Shaping a minibinder for Early nodulin-like protein 19

The starting design is a 94-residue minibinder that rests its second and third helices, and the loop between them, against strands and loops of Early nodulin-like protein 19 from Arabidopsis thaliana.

Target sequence: KKYLVGDKKFWNPNINYTLWAQGKHFYVGDWLYFVFYRDQHNILEVNKADYEKCISNRPIRNYTRGAGRDIVPLYETRRYYLLDGRGGCVQGMKLDVLVETPPPPPPFTPPPPAQ

Starting binder: QRFSPAEAERKYREGMARLRFMLSQPDATPEERALVEDYADKIESHRDMRMILASDDGEDSEELKQGTFRDVQQTLREARALYNEFYRRIRARQ

Helix 2 lies across the target's W31, Y33 and I71, while acidic binder residues pair with the target's K2, R38, R65 and R69. All structures and binding effects here are predicted by a model, and none is an experimental measurement. Each design is made from and compared with the best so far, called the parent.

1. What does I52M + S55Y + L64A + T75Y do? Binder I52 sits against target W31, Y33, R69 and I71, S55 meets K2 and W31, L64 covers F10 and V35, and T75 grazes R38 and A67. The modelled interface deteriorates, and no reliable pose emerges. Two bulky tyrosines and altered hydrophobic side chains may spoil the fit, but no single replacement can be blamed.

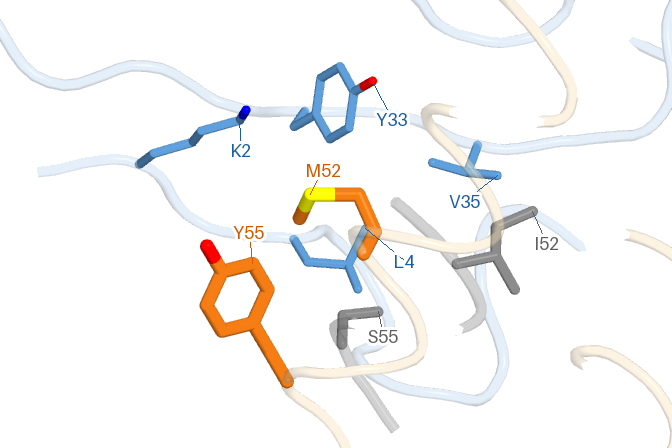
I52M + S55Y near target K2, L4, Y33 and V35, with the old binder overlaid on the new pose, old side chains gray, new ones orange and target residues blue. Dashes in these pictures mark polar contacts in a single prediction; the text counts only contacts that most of the models share.

2. How does D48Q + I52A fare, given that both original helix 2 residues lean on target I71? The modelled interface deteriorates, leaving the binder's placement uncertain. Alanine lacks the branched bulk that isoleucine offers the target's strands, so lost packing is plausible, although glutamine may contribute.

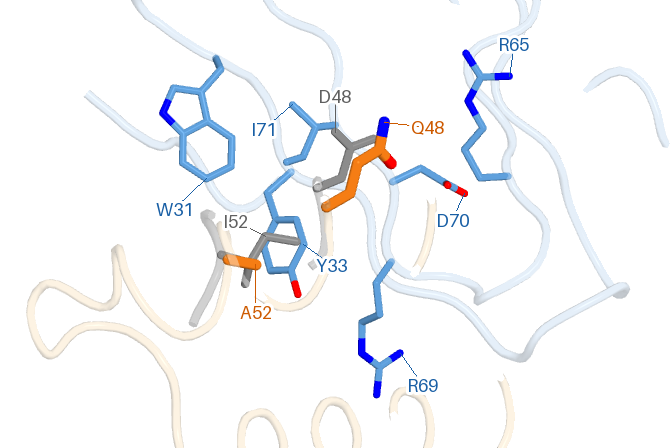
D48Q + I52A with target W31, Y33, R65, R69, D70 and I71.

3. Binder S55 hydrogen-bonds to target K2 and touches W31, while loop residue D60 forms a salt bridge with K2 and a hydrogen bond with Y33. What follows from S55D + D60E? The modelled interface holds about level, and the parent stays. Both acids could suit a nearby lysine, but the pose is too uncertain to show any pairing.

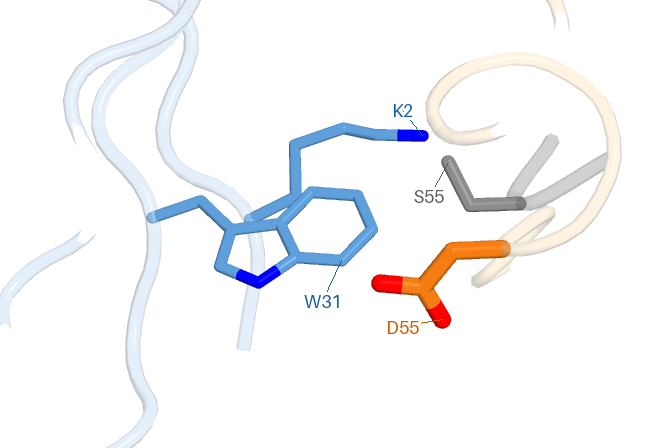
S55D beside target K2 and W31.

4. What happens with S45Y + D57W, where binder S45 rests on target R65 and D57 only brushes target K2? The modelled interface deteriorates, with no dependable pose. Aromatic rings can lie along arginine and lysine side chains, but they need room, which one or both sites may lack.

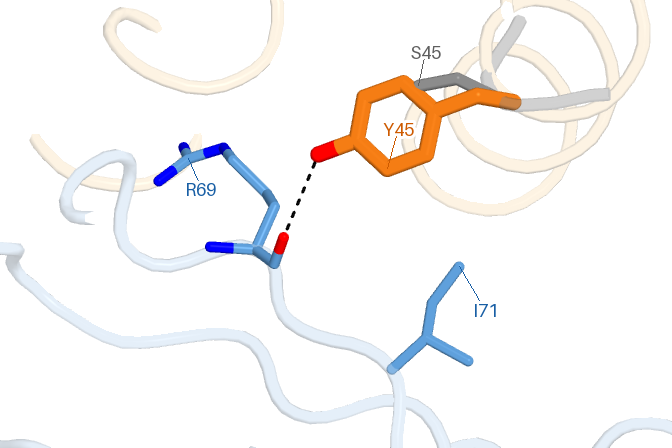
S45Y with target R69 and I71, the old binder overlaid on the new pose.

5. Where does K11L + I52A + S55D + D71M lead? Binder K11 has no lasting target contact, I52 and S55 share target W31, and D71 pairs with target R69. The modelled interface deteriorates, and the binder cannot be placed confidently. Shrinking a hydrophobic side chain while removing an arginine's charge partner may be responsible.

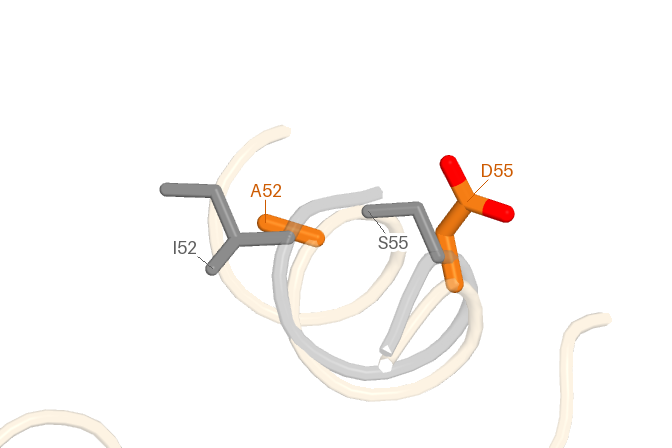
I52A + S55D, the old binder overlaid on the new pose, with no target residue near enough to draw.

6. What comes of D41N + D48N + L76Y? Binder D41 forms a salt bridge with target R65, D48 touches target I71, and L76 has no steady partner on the target. The modelled interface improves slightly, and this design becomes the parent. N41 rests on R65 and N48 on I71, Y76 makes no steady contact, and binder L64 loses target F10. A neutral amide may suit the hydrophobic I71 better than a charge does, though that replacement is not isolated.

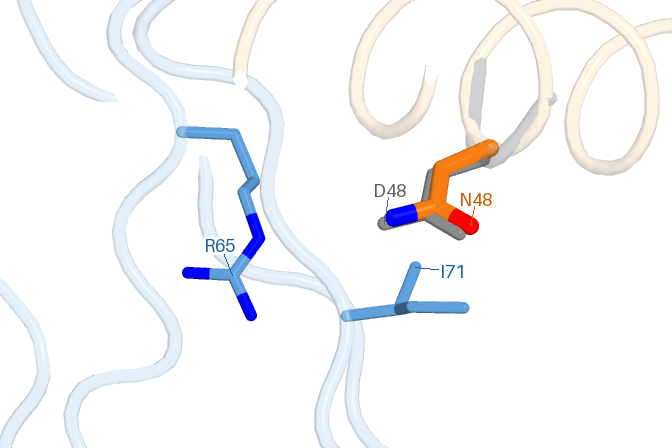
D48N beside target R65 and I71.

7. Binder I52 now contacts target W31, Y33 and I71, and G67 skims target R69, so what does I52A + G67S bring? The modelled interface deteriorates slightly. A52 keeps both aromatic contacts and makes a backbone hydrogen bond to target K2, but no longer reaches I71. S67 hydrogen-bonds to R69, while binder T68 stops packing there. The new polar contacts apparently fall short of repaying the lost packing.

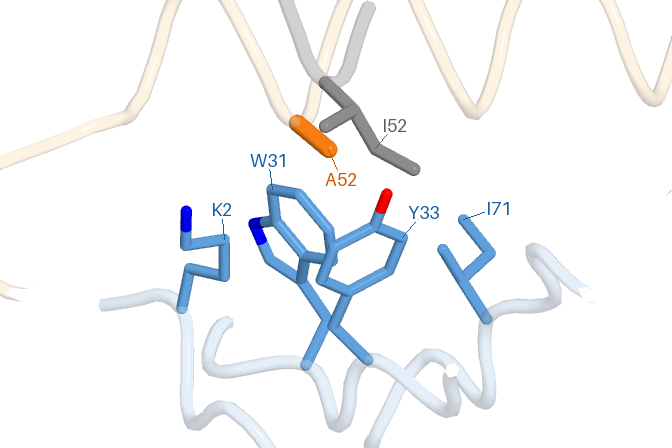
I52A among target K2, W31, Y33 and I71.

8. What is the effect of K42R + S45A, with binder K42 near the like-charged target R38 and S45 against target R65? The modelled interface improves, giving a new parent. R42 remains close to R38, and A45 only grazes target R65 and A67, so the contacts do not explain the gain. Alanine favors helices more than serine does and may steady helix 2.

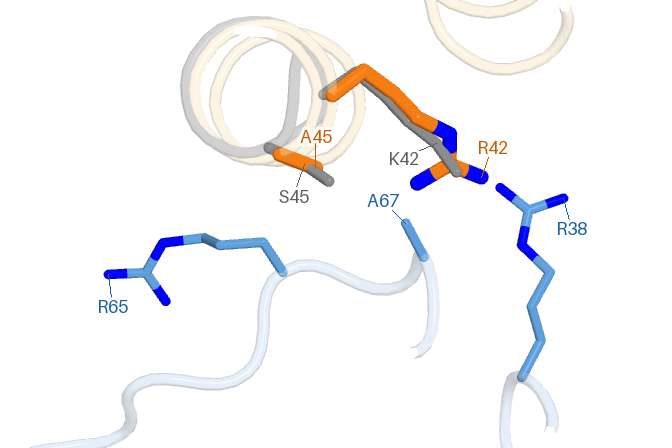
K42R + S45A with target R38, R65 and A67.

9. How does E9L + F21W + Q74E compare? Binder E9 and F21, in helix 1, have no steady target contact, and Q74, in helix 3, just reaches target R38. The modelled interface is essentially unchanged, so the parent stays. E74 forms a salt bridge with R38, and binder R42 hydrogen-bonds to the backbone of target R65, but S55 loses target W31. Gains and losses may cancel.

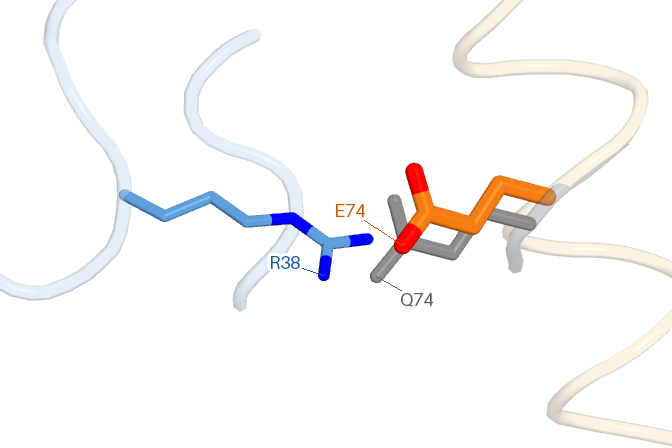
Q74E beside target R38.

10. What about S4D + R42K + A45S + N48D? Binder S4 has no regular target contact, R42 lies near target R38, A45 brushes R65 and A67, and N48 rests on I71. The modelled interface deteriorates. D48 still touches I71 but sits near the negative target D70, and binder E44 loses its salt bridge with target R65, although E59 gains one with target K1. Repulsion at position 48 is a plausible contributor, consistent with design 6.

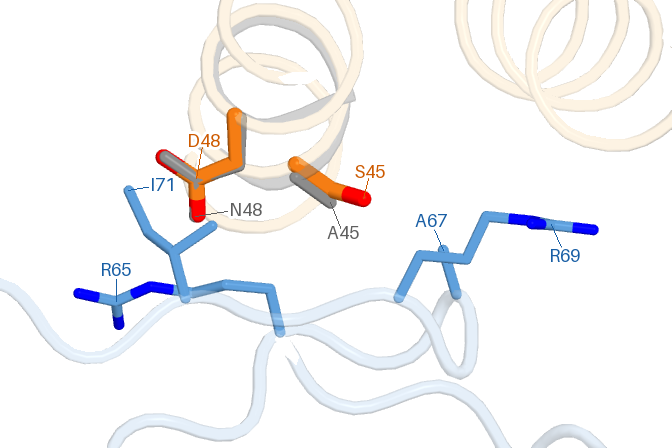
A45S + N48D with target R65, A67, R69 and I71.

11. Binder N48 and I52 meet target I71, I52 and S55 meet W31, and D71 pairs with R69. What results from N48K + I52A + S55D + D71M? The modelled interface deteriorates sharply, without a trustworthy pose. Three replacements recur from design 5, and the same losses of bulk and charge pairing may apply, now with a lysine added near an arginine-rich surface.

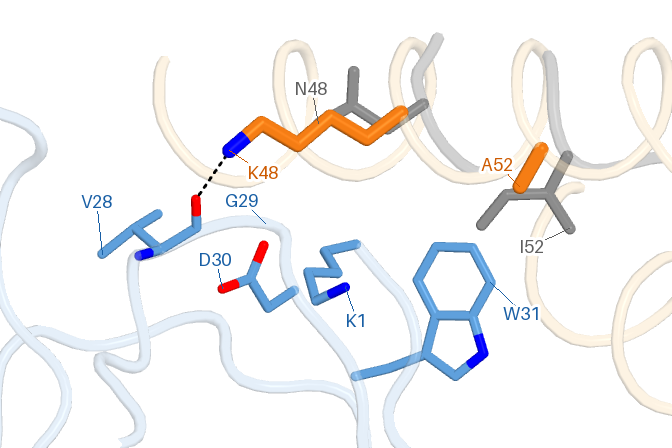
N48K + I52A with target K1, V28, G29, D30 and W31, the old binder overlaid on the new pose.

12. How does the parent respond to N41D + A45S + I52A? Binder N41 lies on target R65, A45 grazes it, and I52 covers target W31, Y33 and I71. The modelled interface deteriorates greatly, and the pose is unresolved. Design 7 carries I52A at only slight cost, which suggests that the accompanying replacements or the different parent matter too.

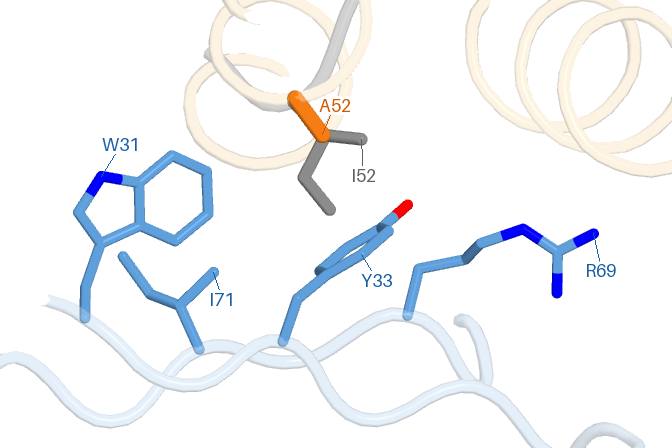
I52A with target W31, Y33, R69 and I71.

13. What does D60F + G67E + D71W change? Binder D60 bonds to target K2 and Y33, G67 skims target R69, and D71 forms a salt bridge with it. The modelled interface deteriorates. F60 lies against K2 and Y33 without the polar bonds, E67 takes over the pairing with R69, and W71 meets target R38. Binder D57 gains a salt bridge with K2, while E44 loses its own with target R65. The original acids seem better placed than their substitutes.

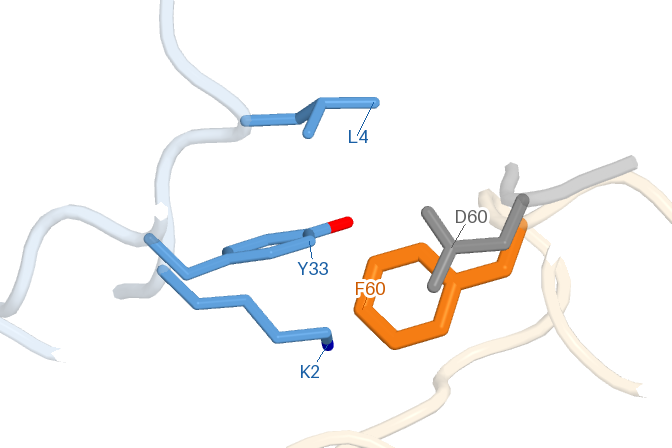
D60F beside target K2, L4 and Y33.

14. How does M49Y + I52W + D56K + Q74W turn out? Binder M49 rests on target A67 and R69, I52 on W31, Y33 and I71, and D56 and Q74 lightly touch K2 and R38, respectively. The modelled interface deteriorates severely, with no credible pose. Large rings may crowd the helices off the target, and K56 may repel K2.

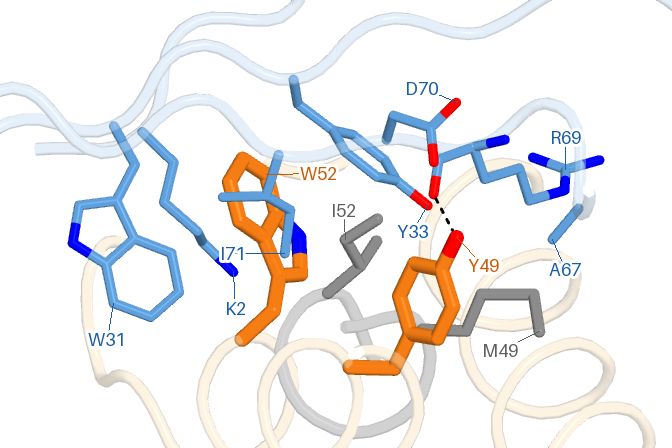
M49Y + I52W with target K2, W31, Y33, A67, R69, D70 and I71.

15. Binder E44 pairs with target R65, I52 covers the target's hydrophobic patch, D56 brushes target K2, and D60 bonds to K2 and Y33. What follows from E44Y + I52L + D56E + D60W? The modelled interface deteriorates steeply, and new contacts cannot be read reliably. Two salt-bridging acids become aromatic, which could explain the result whether or not leucine fits at position 52.

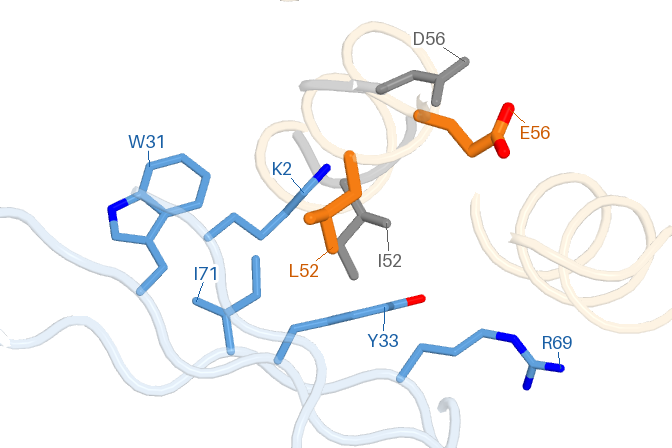
I52L + D56E with target K2, W31, Y33, R69 and I71.

16. What happens with E9L + Q66R + V72M + Q74E? Binder E9, Q66 and V72 make no steady target contact, and Q74 grazes target R38. The modelled interface improves greatly, and this design becomes the parent. E74 forms a salt bridge with R38, while the other three still lack steady contacts. Design 9 also has E9L + Q74E and that bridge, yet gains nothing. The difference therefore seems to involve Q66R, V72M or the absence of F21W, perhaps through the binder's own fold, but the contacts do not explain it.

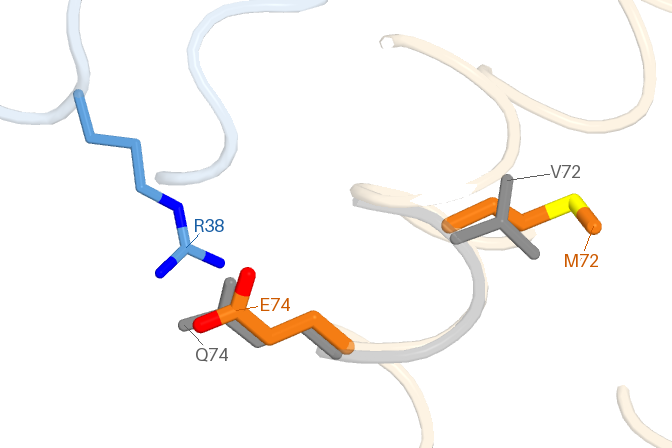
V72M + Q74E with target R38.

17. What does N41D + N48Q + M49L do, where binder N41 touches target R65, N48 touches I71, and M49 lies on A67 and R69? The modelled interface deteriorates sharply, and no convincing pose remains. Branched leucine may fit less well than flexible methionine, but D41 and Q48 also appear in designs 12 and 2, respectively, so the cause stays open.

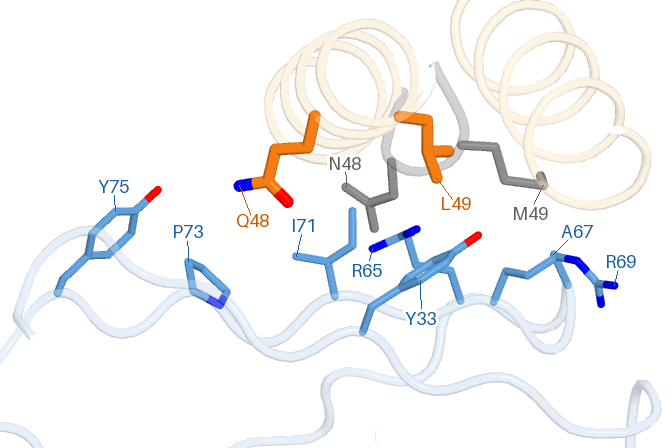
N48Q + M49L with target residues including Y33, R65, A67, R69 and I71.

The best overall is design 16, which carries E9L + D41N + K42R + S45A + D48N + Q66R + V72M + Q74E + L76Y. Its modelled interface is far better than that of the start, and is predicted with moderate confidence.

Final binder: QRFSPAEALRKYREGMARLRFMLSQPDATPEERALVEDYANRIEAHRNMRMILASDDGEDSEELKRGTFRDMQETYREARALYNEFYRRIRARQ

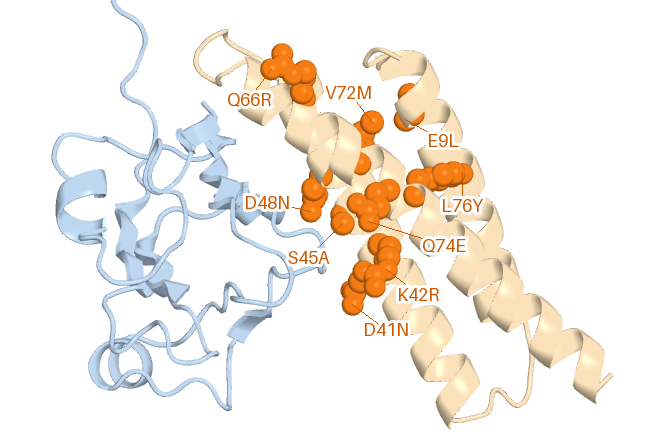
The final complex, with the target pale blue, the binder pale orange and side chains that differ from the start as orange spheres.

The predictions favor a binder with a moderately sized hydrophobic center and acids around it. Binder I52 covers target W31, Y33 and I71, supported by M49 on A67 and R69, M51 on I71, the small S55 on W31, and L64 on F10 and V35. Around these, binder E44 pairs with target R65, E59 with K1, D60 with K2, D71 with R69, and E74 and E78 with R38. Along helix 2, the favored combination has neutral asparagines at 41 and 48, arginine at 42 and alanine at 45. Positions without steady target contact, such as 66 and 72, may matter as well.

The predictions disfavor combinations that replace binder I52, put large rings at 45, 49 or 55, return an acid to 48 near target D70, or trade the acids at 44, 60 and 71 for aromatic or other hydrophobic side chains. Because every design changes several residues, these preferences are firmer for the combinations than for any single replacement.